# Side-chain chemistry of a minibinder against an Aminobacterium UspA domain protein

An exposed β-strand poses a double chemical problem: its backbone needs hydrogen-bond partners in the right register, while the nonpolar side chains around it need cover from water. This site on the UspA domain protein from Aminobacterium presents such a strand, flanked by helices and loops that mix hydrophobic and basic residues.

Target sequence: MKKALVAIDQSQNSQSLISYAFRFAEKNSIERLDFIHVVTRIDLTIPGYVDYPPHYNEDSIRQSFLNMIEKGMRESGASATPFEFVLATGTPYEEILRMAEKNKYELILIGHRGLSNLERFFIGSVAAKVVRHAPCNILVHLPKETEEPAKT

Starting minibinder, 74 residues: MSRREEARAAARAFLELVREAEKGDADAYLFAPDPDQSTLRIIRRREGDPEARPEPRVSREEFNRAFEELEEEQ

A model of the two together, with the target as the first chain:
């Protein structure tokens, strides 16, 4: 069975990636999409940046990502490829690679940047490490920058 | 041009394109390792383009080394 892993966060780039993934799956006969989000431990080193603590409401976070995925599926205009969502805890690139090794995906789809503004390059360290080490094909998605209009 | 120089040029082109992600020509880069030969194909994709011609294969080891070197230069 052809299946792909899609690494996402709550960014607008991930919203675009979800829609792209469904269109890609239809055109390339991908039969299953697994979406993954990796929660880091509590990060108190960055003011205003909050990852959820270990006893956070996981169901609420899971539902938020499911809503994003369903929205992206509808906006894709493509067939509703069966999908699952995985919420993992750890270092993002390590968990992505571990899941790819374990489940033998044909493809990993990932954005060129994540939510963190701590990365020094436009390509995020997650995408770079996945490209260098993944056991399968990797698609790095490059959406056009969507400028949010200034509030009137 | 040596294979190492080709791999370095490919890595540099990718990093420059990612920095200019506002361009409308490419939606994605596909990196396709060849499991048996430790080579890497890099395929620039545009959603409206039914098929792009394959790029030349490059050594994955050489690409990764060049990629690290280019990151350190920044």

The binder's first strand pairs with target residues I138 to L142. Its first helix meets target F122 and I123, and its second lies against target A128 and R132. All structures and binding outcomes here are computational predictions, not measurements. Each mutant is made from the baseline, the best design so far, and compared with it.

## F31V

F31V is predicted to be strongly deleterious. In the binder's first strand, F31 rests against target V131, I138 and V140 and shares a backbone hydrogen bond with I138. With valine, the binder cannot be placed reliably. Valine suits β-strands, so the likelier fault is that it is too short to fill this hydrophobic patch.

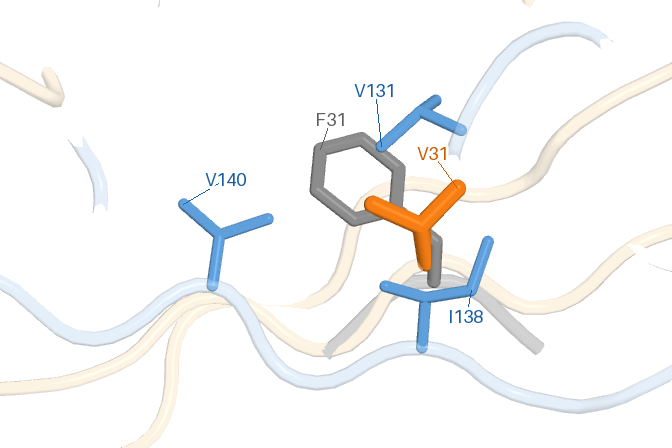
F31V, with the old side chain in gray, the new one in orange, and target V131, I138 and V140 in blue. Throughout, dashed lines are the polar contacts of just the one model drawn; some don't hold up in repeat predictions, and the text doesn't count them.

## A28F

The A28F mutant ranks worse than the baseline. Binder A28, on the same strand, sets its methyl group against target L139. A phenyl ring may be too bulky to sit between the proteins, although the mutant yields no dependable complex in which to check this.

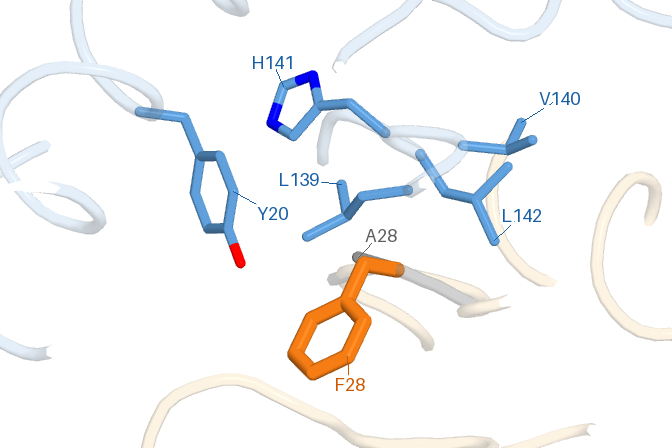
A28F beside target Y20 and L139 to L142.

## Y29F and E71M

Predicted affinity rises with Y29F and E71M, and both enter the baseline. Binder strand residue 29 sheds its hydroxyl but retains its backbone bond to target V140 and its packing against L142. In the second helix, E71 only grazes target A128, whereas M71 lies against target I123. Replacing a charge with a flexible nonpolar chain plausibly suits that isoleucine, but neither mutation is tested alone.

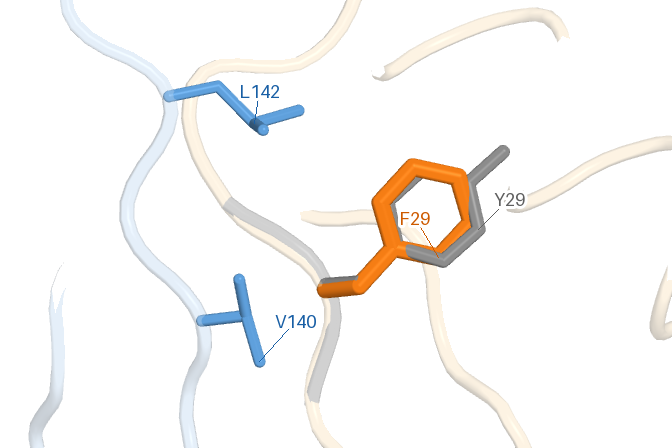
Y29F with target V140 and L142.

## L30Y, F31W and R60S

Together, L30Y, F31W and R60S rank far worse. In the baseline, binder L30 touches target L139, F31 occupies its hydrophobic patch, and R60 reaches from the second helix to hydrogen-bond with the backbone of target V131, R132 and A134. No reliable complex emerges for the mutant. The larger aromatics may crowd the strand, and serine probably cannot match arginine's reach.

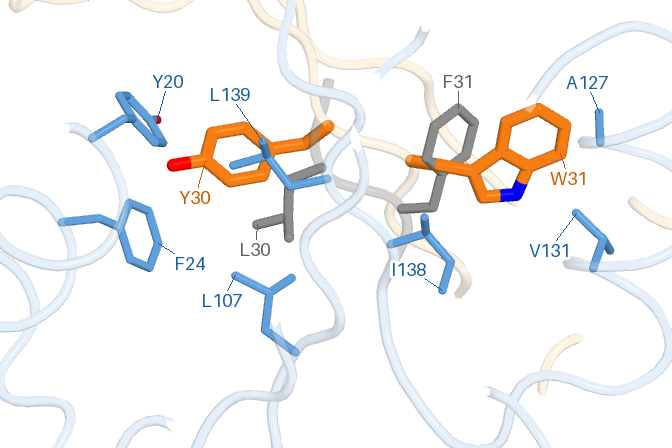
F31W and L30Y among target residues including F24, V131, I138 and L139.

## A28F alongside F29 and M71

On the updated baseline, A28F makes predicted affinity fall sharply. Here a complex is modelled, with F28 still against target L139. Binder A21 and R60 gain packing with target L142 and H133, respectively, but binder E47 loses its packing and salt bridge with target R23. The ring seems to fit only by shifting other parts of the interface.

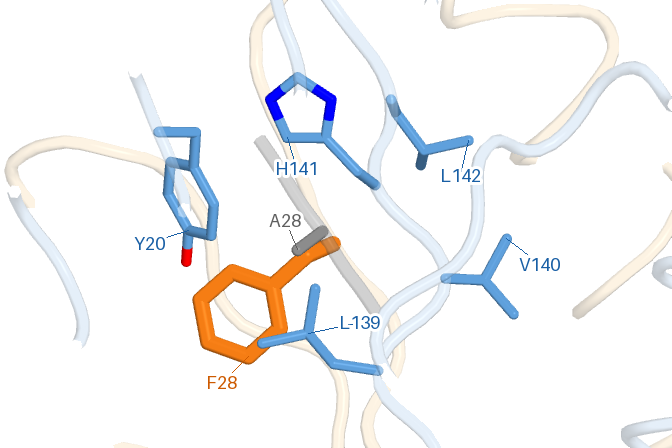
A28F near target Y20, L139, V140, H141 and L142.

## F67D

A large fall in predicted affinity follows F67D. In the binder's second helix, F67 covers target I123, A128 and R132. Aspartate trades this for a salt bridge to R132. Despite some new packing elsewhere, binder F14 and V18 both leave target I123, and F14 also leaves target V140. The ion pair probably cannot repay the cost of putting a carboxylate in largely nonpolar surroundings.

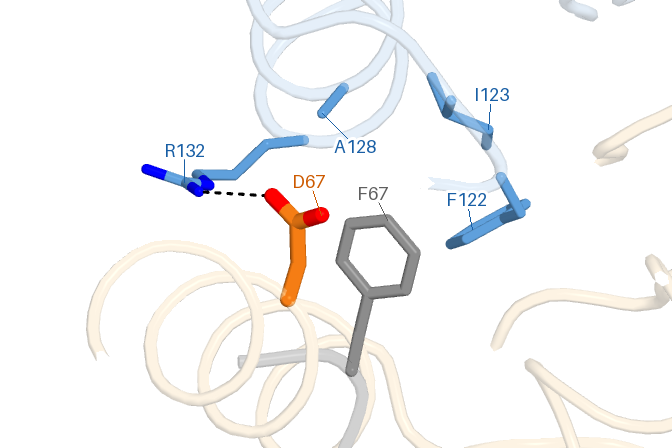
F67D with target F122, I123, A128 and R132.

## R45F, E47P and R60A

The combination of R45F, E47P and R60A is predicted to be highly deleterious. Binder R45, in the second strand, lightly brushes target Y20, F24, N28 and L139, while loop residue E47 contacts target Y20 and pairs with target R23. The mutant has no trustworthy binding geometry. Proline cannot keep the salt bridge, nor alanine the hydrogen bonds of R60, but the individual costs cannot be separated.

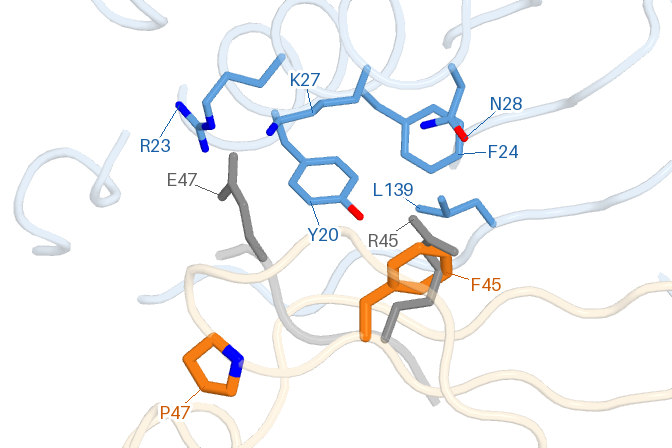
R45F and E47P with target Y20, R23, F24, K27, N28 and L139.

## F31Q

F31Q ranks far below the baseline, and the binder's position on the target becomes uncertain. Glutamine is longer than valine, but offers a polar amide where phenylalanine meets target V131, I138 and V140. The two substitutions together suggest that this patch needs both bulk and nonpolar character.

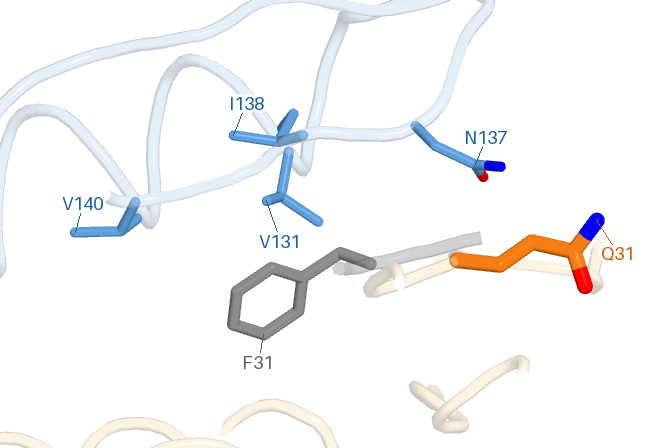
F31Q beside target V131, N137, I138 and V140.

## V18L, F29Y and E47R

Predicted affinity falls with V18L, F29Y and E47R. In the first helix, binder V18 contacts target H112, I123 and L142, whereas L18 keeps only H112, adding a backbone hydrogen bond to it. Binder F14 and M71 also lose target I123. Y29 preserves the contacts of F29, and R47 abandons target Y20 and R23 for K144. Uncovering the isoleucine or breaking the salt bridge could each contribute.

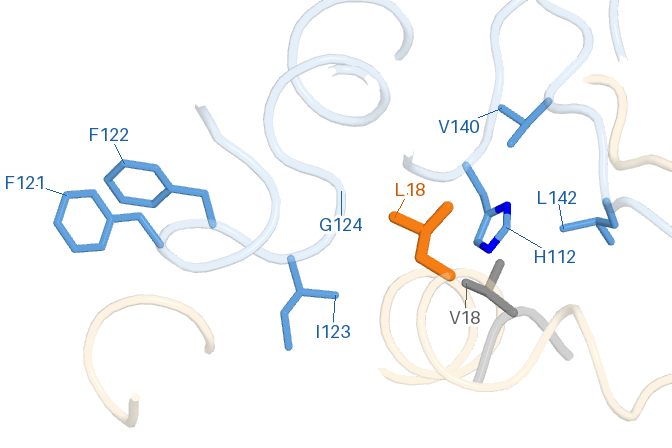
V18L among target residues including H112, F122, I123 and L142.

## L30G, R45I and R60A

The mutant bearing L30G, R45I and R60A ranks much worse and gives no credible complex. Glycine removes the side chain that meets target L139 and may loosen the binder's strand, while isoleucine replaces a lightly engaged arginine. Alanine cannot make the bonds from R60 to the target backbone. Every mutant lacking R60 so far fares badly, though always in company with other mutations.

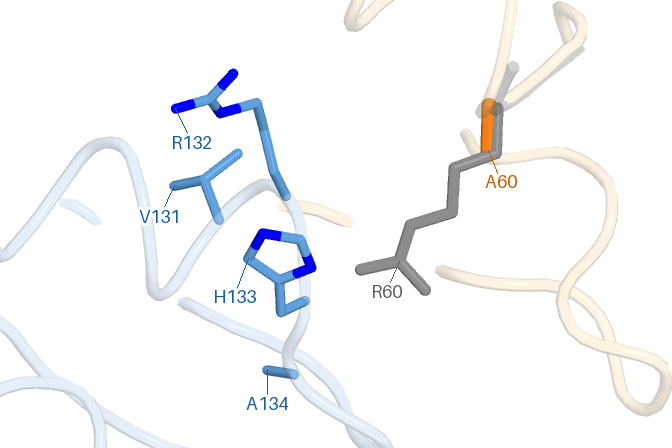
R60A, with the mutant laid onto the earlier design's pose, beside target V131, R132, H133 and A134.

## D27I and E47D

Pairing D27I with E47D is predicted to be severely deleterious. Binder D27, early in the first strand, bonds through its backbone to target L142, and E47 forms the salt bridge with target R23. The mutant's contacts cannot be assigned with confidence. Isoleucine could in principle keep the backbone bond, so its branched, nonpolar side chain or the shorter reach of D47 may be responsible.

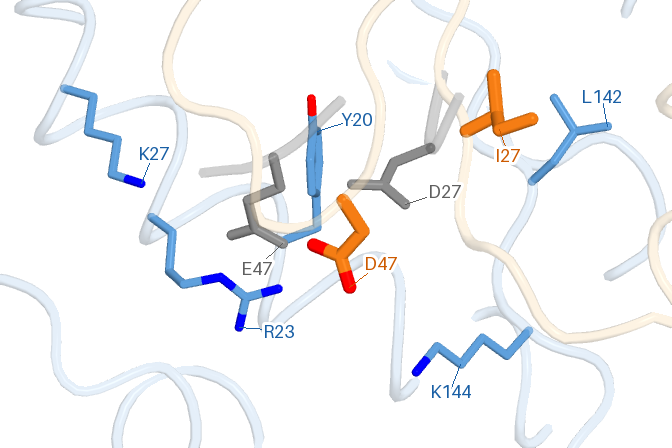
D27I and E47D with target Y20, R23, K27, L142 and K144.

## F14L and E47D

With F14L and E47D, predicted affinity drops steeply and no well-defined complex results. Binder F14 extends from the first helix to target I123 and V140, a span that leucine may fail to cover. Aspartate likewise shortens the acid facing target R23. This mutant shares E47D with the preceding one, so neither isolates a cause.

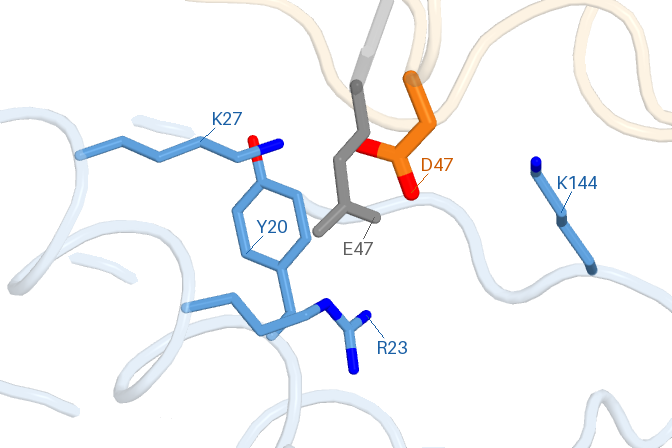
E47D near target Y20, R23, K27 and K144.

## P33L

P33L is predicted to be beneficial and is carried forward. Late in the binder's first strand, leucine keeps proline's contact with target C136 and adds a backbone hydrogen bond to target N137. Proline lacks an amide hydrogen, so replacing it plausibly extends the bonding along the strand. Binder Q37 and M71 also gain contacts with target P135 and F121, respectively, while L30 loses its contact with target L139.

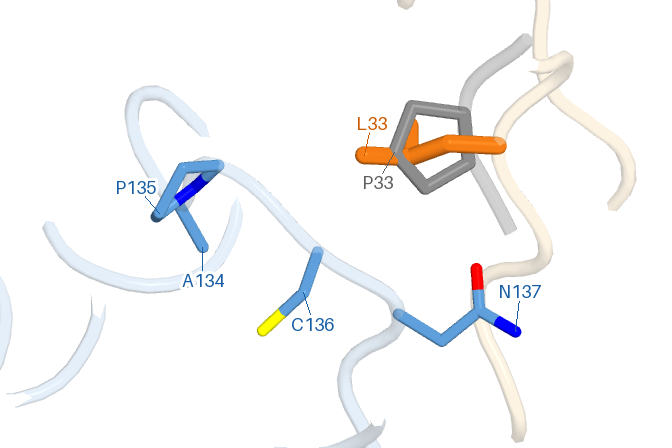
P33L with target A134, P135, C136 and N137.

## P50E

P50E is predicted to be about neutral, leaving the baseline unchanged. Neither residue at this binder loop position touches the target consistently. Elsewhere, binder D27 gains a salt bridge to target K144 and M71 loses target F121, changes that may be minor or may offset each other.

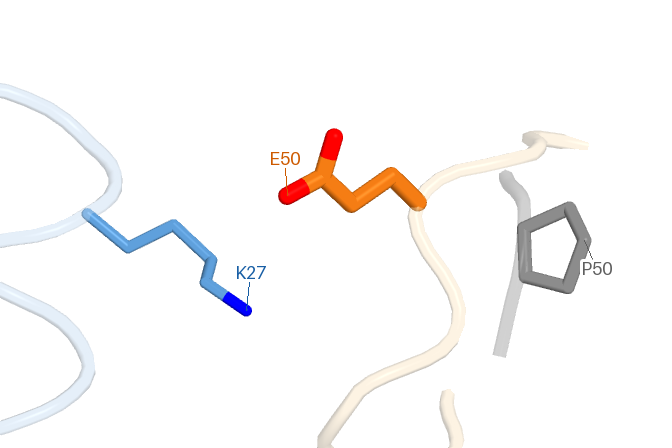
P50E with target K27.

## D25E, A26I and E47D

The loop mutations D25E, A26I and E47D together rank better, and all three join the baseline. Binder residue 25 still makes no consistent contact, and residue 26 still only skims target L142. D47 gives up target Y20 and the R23 salt bridge for glancing contacts with target K27 and K144. Meanwhile, binder D27 gains packing and a hydrogen bond with target Y20, and V18 gains target L142.

The benefit may therefore be indirect, and no single mutation can claim it. The salt bridge is dispensable here, which casts suspicion on D27I and F14L in the earlier pairs, although the background differs.

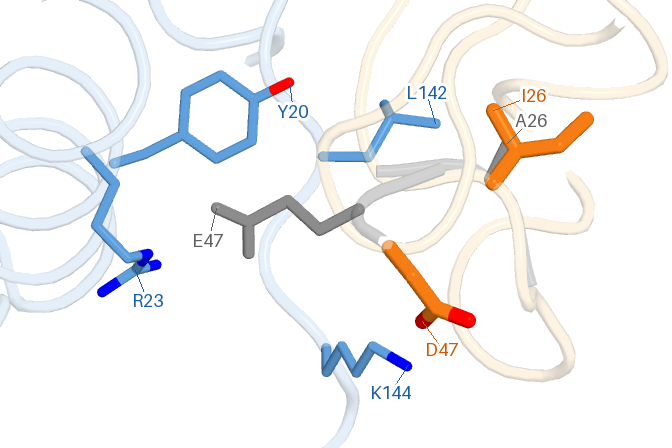
E47D and A26I with target Y20, R23, L142 and K144.

## M71W

M71W lowers predicted affinity. Methionine in the binder's second helix touches target I123, whereas tryptophan spreads across target F121, I123, G124, S125 and A128. The wider contact does not explain the decline. Perhaps the rigid indole adapts less well to this surface than methionine does.

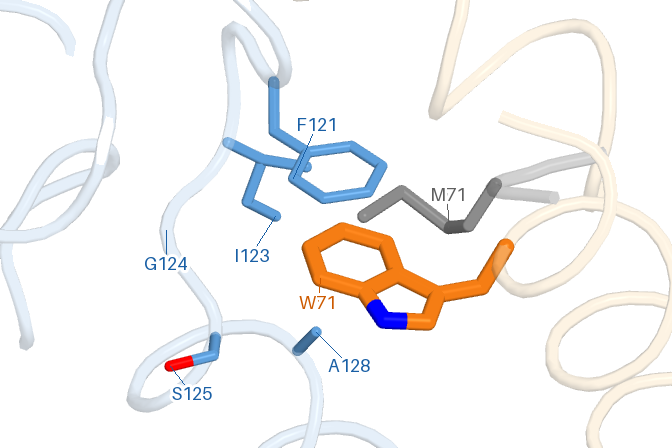
M71W with target F121, I123, G124, S125 and A128.

## F31V alongside L33

On this baseline, F31V again ranks far worse. A complex is now modelled, in which V31 keeps the backbone bond to target I138 and packs against V131 and I138, but falls short of V140. Binder F29 picks up that target valine, while D27 and R45 lose hydrogen bonds to target Y20. Because strand pairing survives, the result supports a need for phenylalanine's reach.

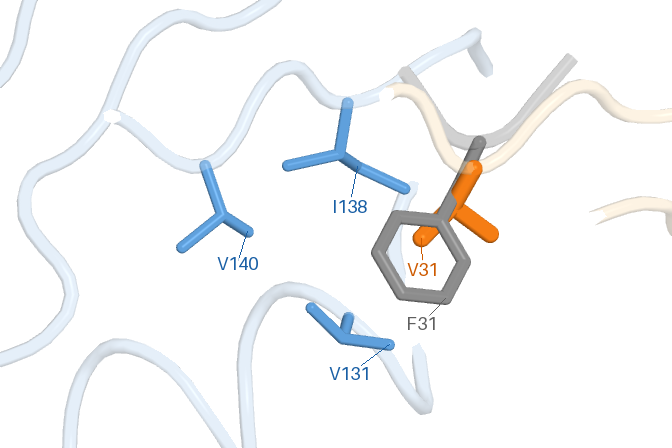
F31V beside target V131, I138 and V140.

## F67L

Predicted affinity is essentially unchanged by F67L, which is not retained. Binder F67 lies against target A128 and R132, but leucine makes no persistent contact, and binder N64 loses its bond to the R132 backbone. Binder L15 and M71 may compensate by reaching target I123 and A128, respectively. This tolerance suggests that F67D suffers more from its charge than from losing the ring.

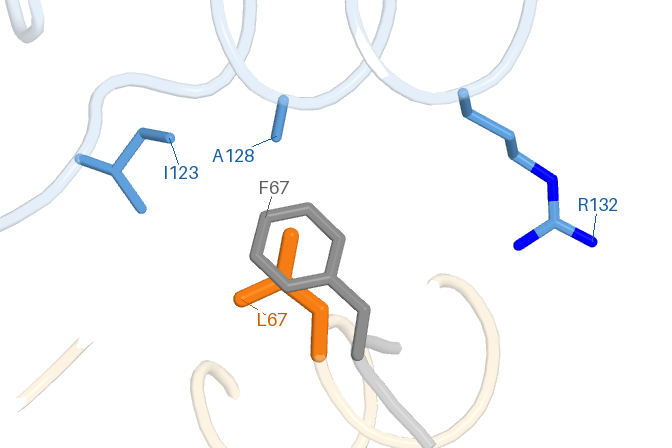
F67L with target I123, A128 and R132.

## E72A

E72A is predicted to be deleterious. Neither glutamate nor alanine at this position near the end of the binder's second helix steadily engages the target. Binder E68 gains packing against target R132, but the contacts leave the result unexplained.

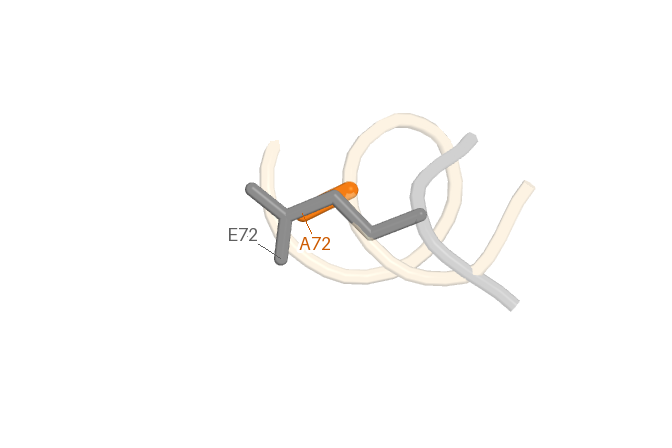
E72A, with no target residue close enough to be drawn.

## D25E, A26I, Y29F, P33L, E47D and E71M together

The best design carries these six mutations and ranks far better than the start, with a confidently predicted interface.

Final sequence: MSRREEARAAARAFLELVREAEKGEIDAFLFALDPDQSTLRIIRRRDGDPEARPEPRVSREEFNRAFEELMEEQ

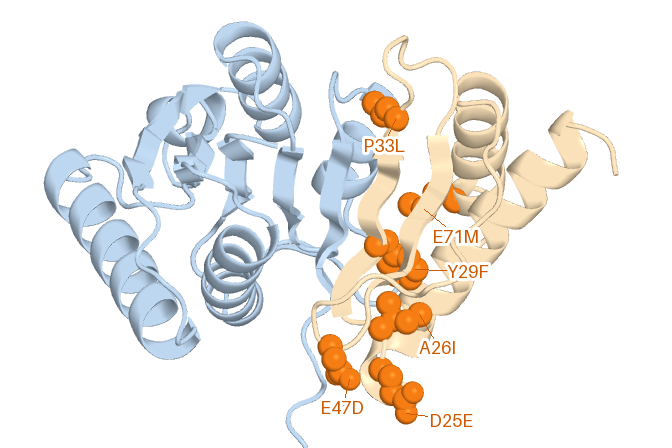
The whole final complex, with the target in pale blue, the binder in pale orange and side chains that differ from the start as orange spheres.

The predictions favor a binder strand whose backbone bonds to the target through positions 27, 29, 31 and 33. Along it, they prefer a small side chain at 28, phenylalanine at 31 against target V131, I138 and V140, and leucine over proline at 33. Aspartate at 27, facing target Y20, and phenylalanine at 29, against target L142, also appear suitable, though tested only in combinations.

On the binder's helices, the predictions favor nonpolar residues at 14, 18 and 71 around target F122 and I123, and either phenylalanine or leucine at 67. Arginine at 60, bonded to the target backbone, appears worth keeping, although no mutant isolates it. The binder's loop is more accommodating, accepting glutamate at 50 and, in the final background, aspartate at 47.

The predictions disfavor a bulky ring at 28, a small or polar residue at 31, a carboxylate at 67, tryptophan at 71 and alanine at 72. An added salt bridge or a broader contact does not by itself raise predicted affinity for this target.